The target is a polyketide cyclase / dehydrase and lipid transport protein from an unclassified *Amycolatopsis*, possibly one domain of it.

Target sequence: MLAEAAGVVPRPPDEVFERLRGWLTAGGHPMRMDVDADRGFVAVQGGWWYRGEYRVTADPAGSRVEHRVVNAAEWGRWGVPLANRFFLGYREKVAAGFAGLLRELGGPE

Starting nanobody, numbered sequentially along the chain: QVQLVESGGGLVQAGGSLRLSCAASGRTSSINLLGWFRQAPGKEREFVAAILVRDGSTYYADSVKGRFTISRDNAKNTVYLQMNSLKPEDTAVYYCAALAFIETRLIPYGLDYWGQGTQVTVSS

Computed backbone of the complex, before any changes:
């Protein structure tokens, strides 16, 4: 697991999940999307290593949104020294971006 | 958003040399890593070499260490793979790859861009 973040959005889970899917679709690049709507799960996966996972569940204050970024590479593995340098500072960038996403998911339509 | 075009492949005898080039165009300022992968028929695509844009450090698969050298010309947005002491086992389609983190969508996506591939054939 390369990064993770979580937070609460003051909107119902079904609404937050649909907004999240819309936000993910608006990127316009060819990523595979895996959806399990019954579990509030959606993931996007690039052609090689990137997999971004999201889960939306109920919370007393609205919805809890969880995000994980994982290395999905099954081929062309690069060594630990390269990975450590490539991902330097990545967790902080994901956390900051996720806070922004939560504001968009909870904001007006 | 990033386009990669490989060149320099061909047929060479074992022990020979080839130099591959990869020209990057488009939004190249977002690229964090440039590299080379290869895929032989019936096999999975495998890592060959990479160069990090941040500090110019280089990394190689064990199978090519000492024989292959990756380098970059920043002024031309071009990365090179010098392949020496080629073996029949190096026969493959070689792909240029670029890895970027795109921040224009709030959360940085890890995007991977690939060229069309260039064939390298090493005859015994």

The structures here are computed models, and every statement about binding is a computational prediction, not a measurement.

### Round 1: Arg54 and Phe101

The edits are serine in place of Arg54 in CDR2 and leucine in place of Phe101 in CDR3. In the event of this pair, affinity for the target will probably decrease, so the baseline stays as it is. Arg54 sits near the target's Arg85, a like charge, and Ser54 makes no steady contact. Phe101 lies against the target's Trp49, Phe86, Phe87 and Tyr90; Leu101 loses Phe87. A likely reason is the smaller, non-aromatic side chain in an aromatic pocket, though the two edits are not separated.

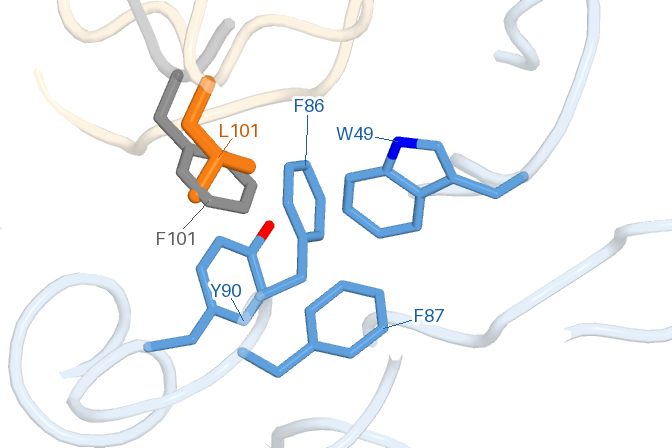
Leucine in place of Phe101, with the old side chain in gray, the new one in orange and the target's Trp49, Phe86, Phe87 and Tyr90 in blue. Only one of the repeated predictions is pictured each time, with dashes for its possible hydrogen bonds; the text counts only contacts that most of the models share.

### Round 2: Ser29 and Leu106

Here phenylalanine replaces Ser29 in CDR1 and glycine replaces Leu106 in CDR3. With both in place, predicted binding to the target is far stronger than for the baseline, and this design becomes the new baseline. The contacts do not explain it. Residue 29 has no steady contact before or after, while Leu106 gives up its packing against the target's Gly100 and Glu104, leaving Gly106 only skimming Lys93 and Gly97. Relief from a bulky side chain at 106 is a possible reason, but the pair is tested only together.

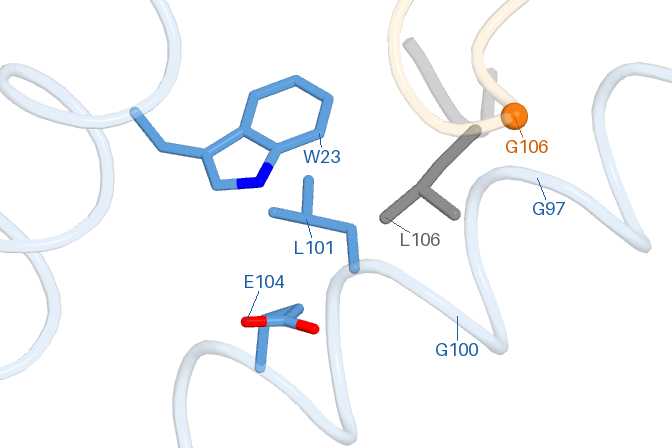
Glycine in place of Leu106, near the target's Trp23, Gly97, Gly100, Leu101 and Glu104.

### Round 3: Tyr109

This round puts arginine in place of Tyr109 in CDR3. The edit alters the binder, yet its predicted grip on the target is kept about as it was, and the baseline is unchanged. Tyr109 rests on the target's Met31 and Tyr50. Arg109 keeps both and adds a side-chain hydrogen bond to the backbone of Leu24, while the binder's Arg105 loses its own such bond to Trp23. The gain and the loss may roughly cancel.

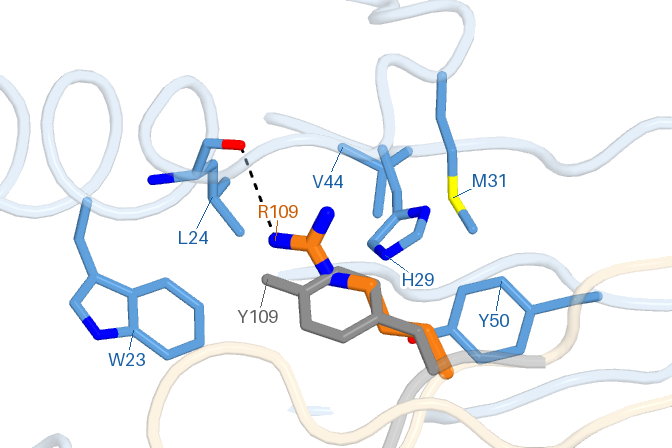
Arginine in place of Tyr109, with the target's Trp23, Leu24, His29, Met31, Val44 and Tyr50.

### Round 4: Tyr59 and Asp112

Glycine goes in for Tyr59 in CDR2, and phenylalanine for Asp112 in CDR3. Together they are predicted to be a heavy loss for binding, and the baseline stands. Tyr59 covers the target's Pro81 and Leu82. Asp112 lies along the loop at Gly47 and Trp48, and its side chain hydrogen-bonds to the backbone of both. The model places neither new residue reliably, so their contacts cannot be read. Glycine has no side chain to cover Leu82 and phenylalanine cannot replace aspartate's hydrogen bonds, which probably contributes; the shares are unknown.

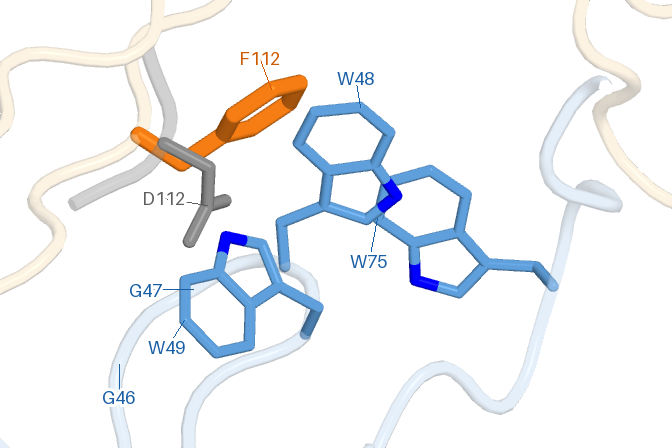
Phenylalanine in place of Asp112, beside the target's Gly46, Gly47, Trp48, Trp49 and Trp75.

### Round 5: Ala50 and Gly106

The edits are threonine in place of Ala50 in CDR2 and threonine in place of Gly106 in CDR3. Once they are introduced, the nanobody becomes, by prediction, a much weaker binder, and the baseline carries on. The whole binder shifts on the target. Ala50 leaves Leu82, with Thr50 only grazing Trp48, and Thr106 brushes Trp23, Ala26 and Gly27. Framework residue Arg45 loses its contact with the target's Trp75 and its backbone pairing with Gly76. Added bulk at one or both positions may force the shift.

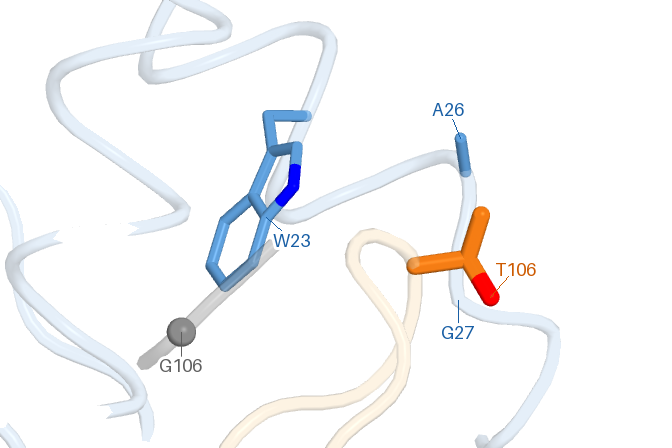
Threonine in place of Gly106, with the old binder laid onto the new pose and the target's Trp23, Ala26 and Gly27 drawn.

### Round 6: Tyr59 and Phe101

Valine replaces Tyr59, and tyrosine replaces Phe101. The binder bearing both is predicted to underperform the baseline by a wide margin, so neither is kept. Val59 still touches the target's Pro81 and Leu82. Tyr101 keeps Phe86 and Tyr90 but trades Trp49 and Phe87 for Lys93, and the binder's Leu52 drops away from Leu82 and Phe86. One plausible reason is that tyrosine's polar hydroxyl suits this greasy, aromatic pocket less well than plain phenylalanine, but valine's part cannot be excluded.

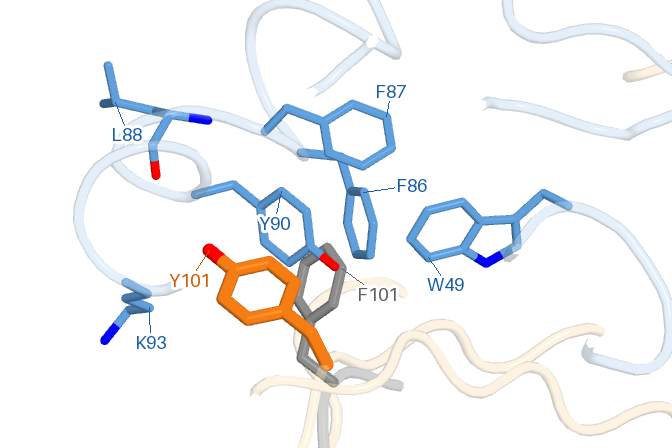
Tyrosine in place of Phe101, with the target's Trp49, Phe86, Phe87, Leu88, Tyr90 and Lys93.

### Round 7: Ile102 and Leu111

Both edits are in CDR3: valine in place of Ile102 and aspartate in place of Leu111. In the event of this pair, affinity for the target will probably increase, and the design becomes the new baseline. The listed contacts say little about why. Residue 102 has no steady contact in either form; Leu111 grazes the target's His29, Met31 and Trp49, and Asp111 grazes only Met31. Aspartate may simply be more at ease than leucine where so little is buried, but the edits are not separated.

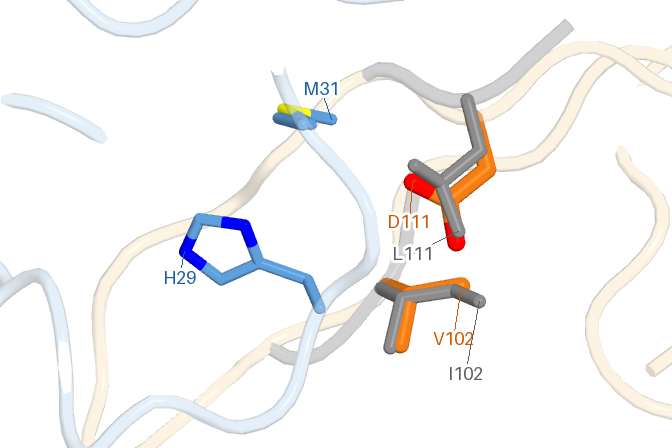
Aspartate in place of Leu111 and valine in place of Ile102, near the target's His29 and Met31.

### Round 8: Glu103 and Asp112

Tyrosine takes the place of Glu103, and alanine that of Asp112, both in CDR3. With these in place, predicted binding to the target is far weaker than for the baseline, which therefore stays. Residue 103 touches the target's Lys93 only lightly in either form. Ala112 still meets Trp48 but loses Gly47 and both side-chain hydrogen bonds to the loop's backbone. Alanine cannot make such bonds, which is a likely reason, although tyrosine also removes a negative charge near Lys93.

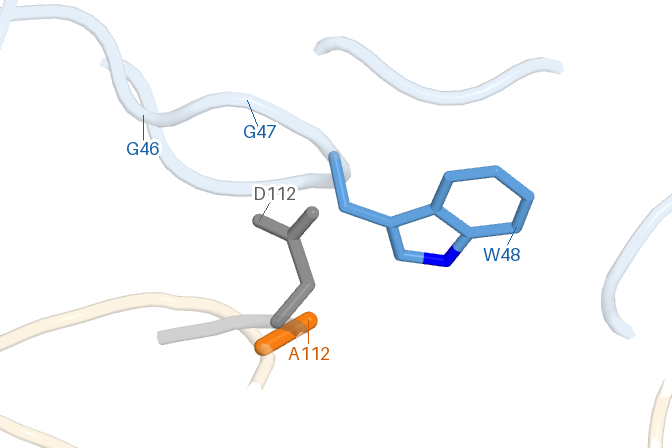
Alanine in place of Asp112, with the target's Gly46, Gly47 and Trp48.

### Round 9: Gly106

A single edit puts alanine in place of Gly106. It alters the binder by one small side chain, and its predicted grip on the target is thereby badly loosened; the baseline keeps its glycine. Gly106 only skims the target's Lys93 and Gly97, and the model does not place Ala106 with confidence. As this edit stands alone, the loss belongs to it. The probable reason is that even a methyl group is too much here.

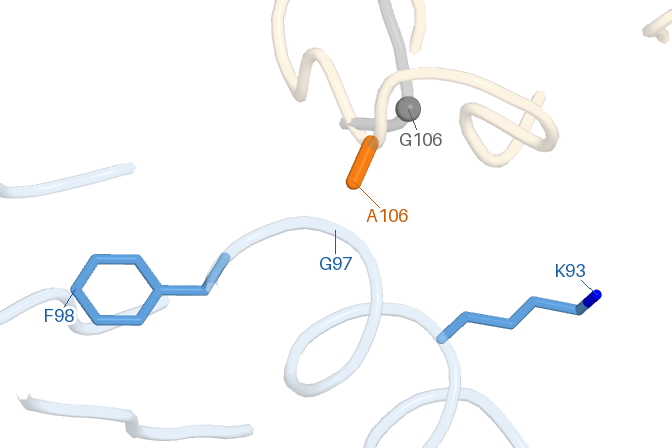
Alanine in place of Gly106, with the target's Lys93, Gly97 and Phe98.

### Round 10: Pro108

Leucine goes in for Pro108 in CDR3, alone. This is predicted to be a severe loss for binding, and the proline stays in the baseline. Contacts at the site do not explain it: both residues hydrogen-bond through their backbone to the target's Tyr90 and lie against Tyr90, Lys93 and Val94. The changes are elsewhere, as the binder's Leu33, Phe37 and Arg45 lose contacts with Trp78, Gly76 and Trp75. Perhaps the bulkier, more flexible leucine disturbs how the binder sits.

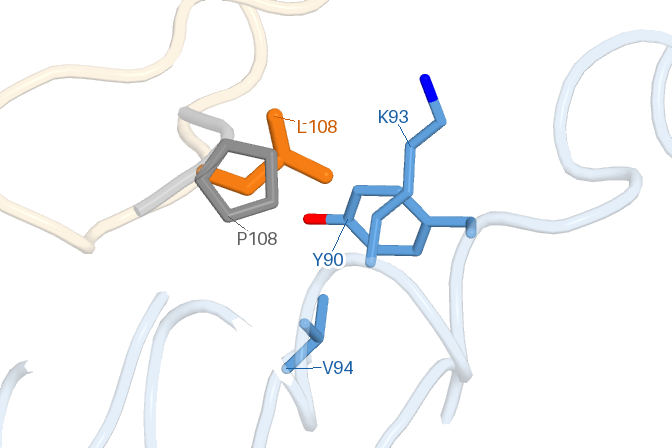
Leucine in place of Pro108, with the target's Tyr90, Lys93 and Val94.

### Round 11: Leu99 and Asp112

Isoleucine replaces Leu99, and asparagine replaces Asp112. Once both are introduced, the nanobody becomes, by prediction, a far weaker binder, and the baseline does not move. Ile99 keeps the target's Trp48, Trp78 and Phe86 and adds Trp49. Asn112 keeps Trp48 but loses Gly47 and the hydrogen bonds to the loop's backbone. Asparagine is close to aspartate in size but lacks its charge, so the missing charge may matter. Isoleucine's share remains open.

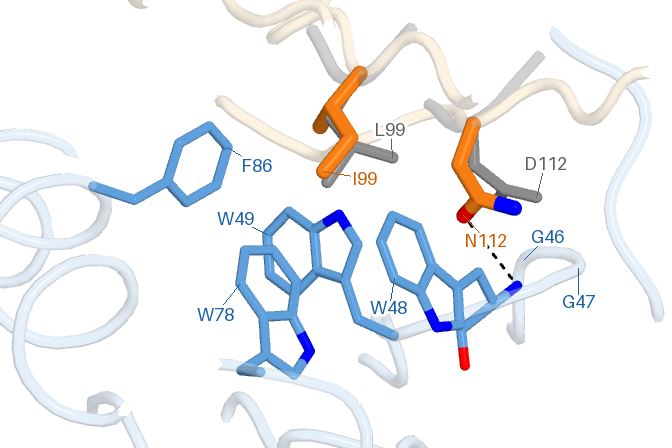
Asparagine in place of Asp112 and isoleucine in place of Leu99, with the target's Gly46, Gly47, Trp48, Trp49, Trp78 and Phe86.

### Round 12: Thr104

The only edit is valine in place of Thr104 in CDR3. The binder bearing it is predicted to underperform the baseline by a wide margin, so threonine remains. Thr104 rests on the target's Gly27; Val104 does too, and also reaches His29. An extra contact thus accompanies a large loss, and the contacts do not explain it. Valine is much the same size as threonine but has no hydroxyl, so the lost polarity is the likeliest reason.

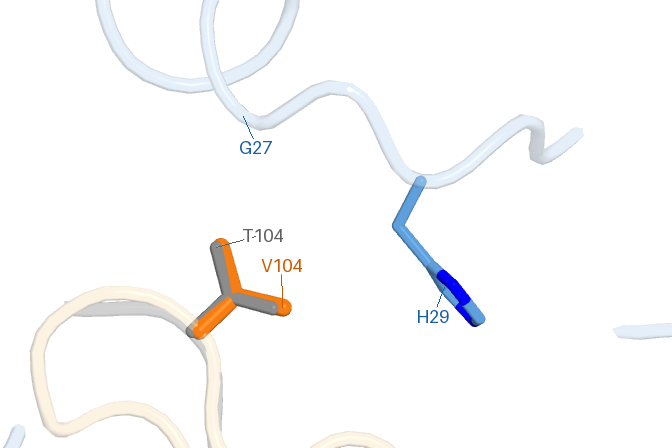
Valine in place of Thr104, with the target's Gly27 and His29.

### Round 13: Gly106 and Asp111

Leucine is placed at both positions, in place of Gly106 and of Asp111. In the event of this double edit, affinity for the target will probably decrease sharply, and the baseline is retained. Leu106 does find contacts, against the target's Trp23 and Glu104, and Leu111 lightly touches His29, Met31 and Trp49. The binder's Leu33 lets go of Trp78. Bulk at 106 is a likely reason, since alanine alone is already costly there, but Leu111 may add to the loss.

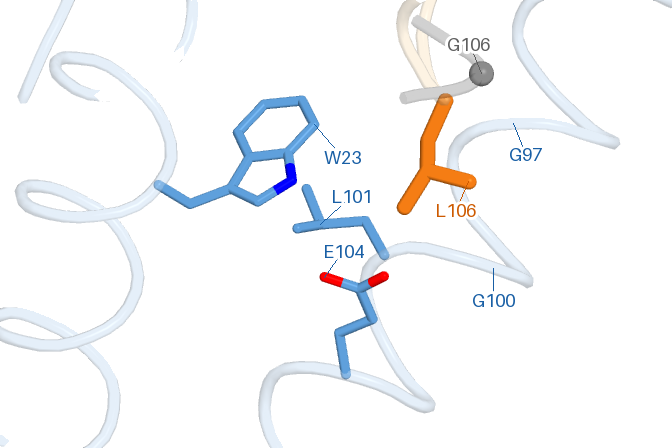
Leucine in place of Gly106, with the target's Trp23, Gly97, Gly100, Leu101 and Glu104.

### Round 14: Leu99 and Gly110

Glutamine comes in for Leu99 and leucine for Gly110, both in CDR3. With them in place, predicted binding to the target is far weaker than for the baseline, which holds. Leu99 is buried against the target's Trp48, Trp78 and Phe86, while Gly110 merely brushes Met31, Trp49 and Tyr50. Neither replacement is modelled with confidence. Polar glutamine is probably a poor match for that hydrophobic patch, though the leucine at 110 could be equally to blame.

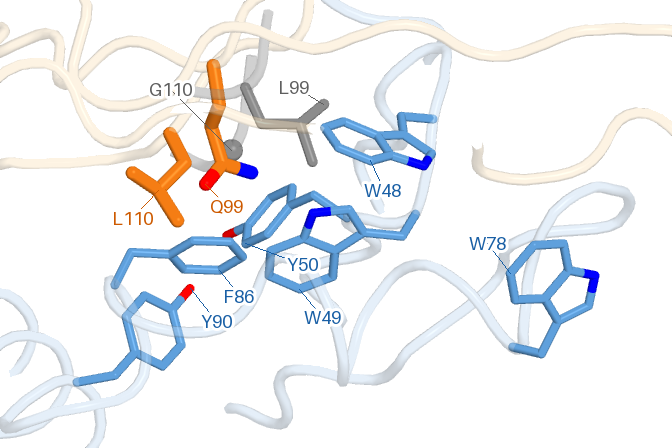
Glutamine in place of Leu99 and leucine in place of Gly110, with the target's Trp48, Trp49, Tyr50, Trp78, Phe86 and Tyr90.

### Round 15: Asp55

Serine replaces Asp55 in CDR2, with nothing else changed. The binder's predicted grip on the target is thereby greatly loosened, and aspartate stays in the baseline. Asp55 forms a salt bridge with the target's Arg85, whereas Ser55 makes no steady contact. Asp112 also loses its contact and hydrogen bond at Gly47. The likely reason is charge: serine is polar but cannot pair with an arginine as aspartate does.

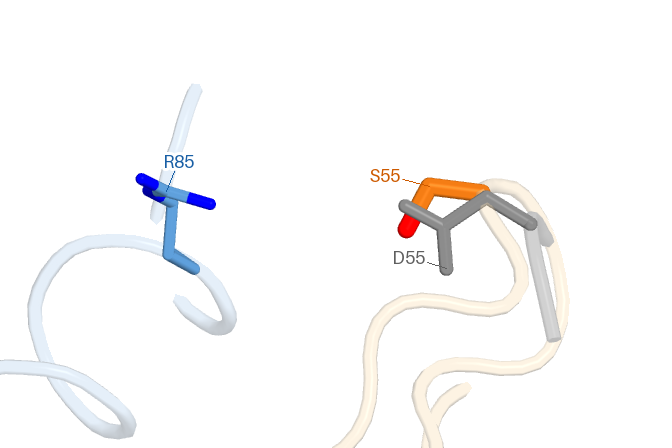
Serine in place of Asp55, with the target's Arg85.

### Round 16: Ala50 and Asp112

Tyrosine is set in place of Ala50, and isoleucine in place of Asp112. The pair is predicted to be a severe loss for binding, and the baseline is untouched. Ala50 makes light contact with the target's Leu82, and Asp112 holds the backbone of Gly47 and Trp48. Neither new side chain gets a reliable placement in the model. Isoleucine cannot hydrogen-bond through its side chain, which probably hurts, but the much larger residue at 50 may hurt as well.

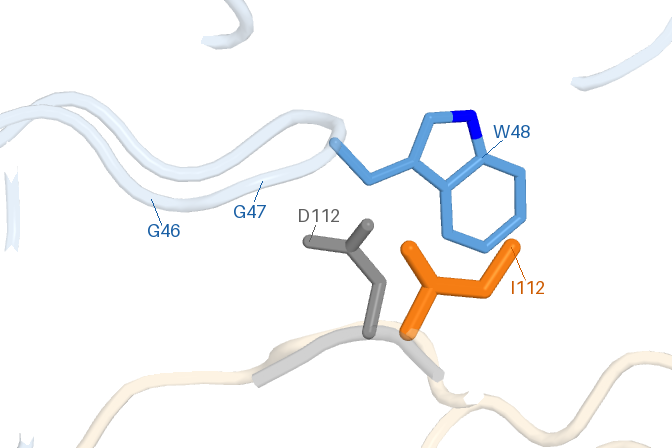
Isoleucine in place of Asp112, with the target's Gly46, Gly47 and Trp48.

### Round 17: Pro108

Asparagine takes the place of Pro108 as a lone edit. Once it is introduced, the nanobody becomes, by prediction, a tighter binder, and this design is the new baseline. Asn108 keeps the backbone hydrogen bond to the target's Tyr90 and the contacts with Lys93 and Val94, gives up packing against Tyr90, and adds a side-chain hydrogen bond to the backbone of Lys93. That polar bond, which neither proline nor leucine can make, is the likely reason. Arg105 also gains contacts at Trp23 and Ala26, but it does so with leucine at 108 too.

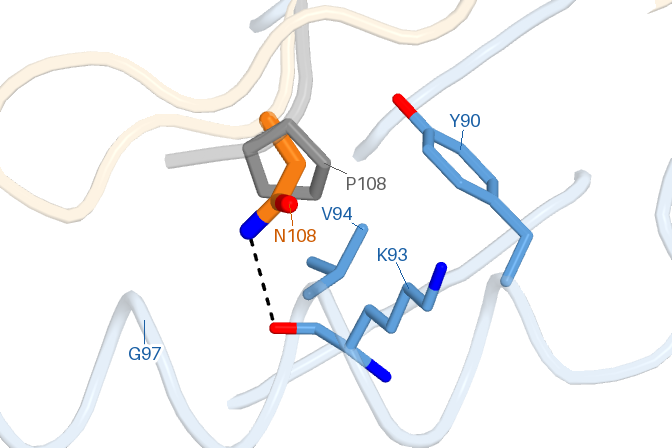
Asparagine in place of Pro108, with the target's Tyr90, Lys93, Val94 and Gly97.

### Round 18: Val102

Glutamine replaces Val102, alone. The binder bearing it is predicted to fall far short of the baseline, so valine is kept. In the current model Val102 lies against the target's His29, which Gln102 only grazes. Nearby, Asn108 swaps its backbone hydrogen bond from Tyr90 to Tyr50, and Tyr109 leaves Tyr50. The longer, polar side chain probably suits this spot less than compact, hydrophobic valine.

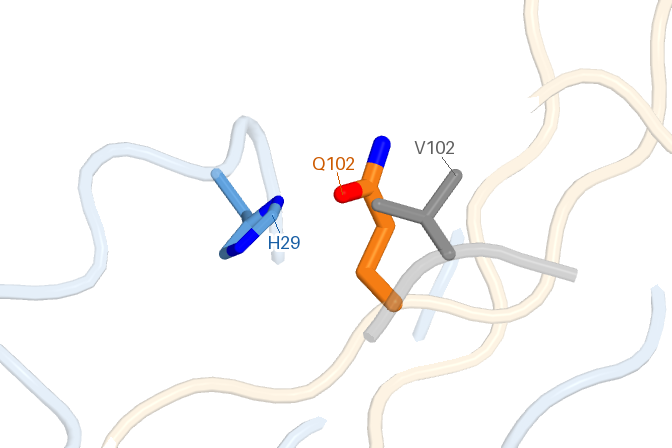
Glutamine in place of Val102, with the target's His29.

The best design overall is therefore the one from round 17, carrying Phe29, Val102, Gly106, Asn108 and Asp111. It is predicted to bind far better than the start.

Final nanobody: QVQLVESGGGLVQAGGSLRLSCAASGRTFSINLLGWFRQAPGKEREFVAAILVRDGSTYYADSVKGRFTISRDNAKNTVYLQMNSLKPEDTAVYYCAALAFVETRGINYGDDYWGQGTQVTVSS

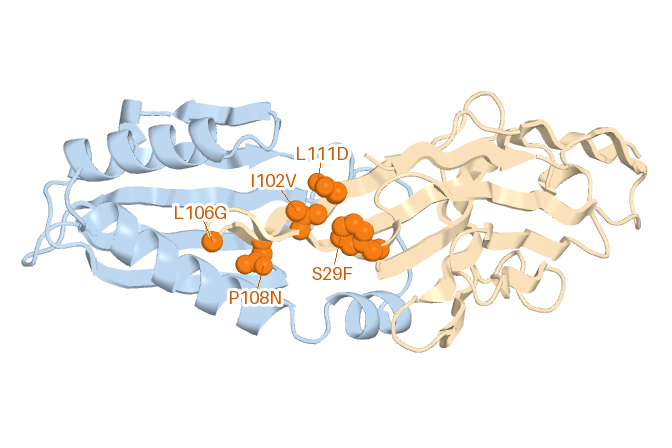
The whole final complex, with the target in pale blue, the binder in pale orange and the side chains that differ from the start as orange spheres.

### What this target wants from a binder

The predictions favor a hydrophobic core flanked by a few exact polar contacts. Leu99 and Phe101 fill the surface formed by the target's Trp48, Trp49, Trp78, Phe86, Phe87 and Tyr90. Every replacement tried at either position scores as a loss, but always beside a second edit, so keeping leucine and phenylalanine is sensible rather than proven. The same caution covers Tyr59, over Pro81 and Leu82, and small Ala50.

Two aspartates stand out. Asp55 pairs with the target's Arg85, and serine alone is costly there. Asp112 holds the backbone of Gly47 and Trp48; phenylalanine, alanine, asparagine and isoleucine all accompany large losses, though never alone.

In CDR3, position 106 favors glycine, since alanine alone is heavily penalized. Position 108 favors asparagine, which can hydrogen-bond to the backbone of Lys93, over proline, and proline over leucine. Thr104 is best left alone, and position 102 favors valine over glutamine. Position 109 tolerates tyrosine or arginine. Asp111 and Phe29 arrive in favorable pairs, so their own worth is unsettled.

What to avoid is bulk at 106, loss of charge at 55 and, probably, at 112, and trust in contact counting: valine at 104 and leucine at 108 keep their local contacts and are still predicted to bind far worse.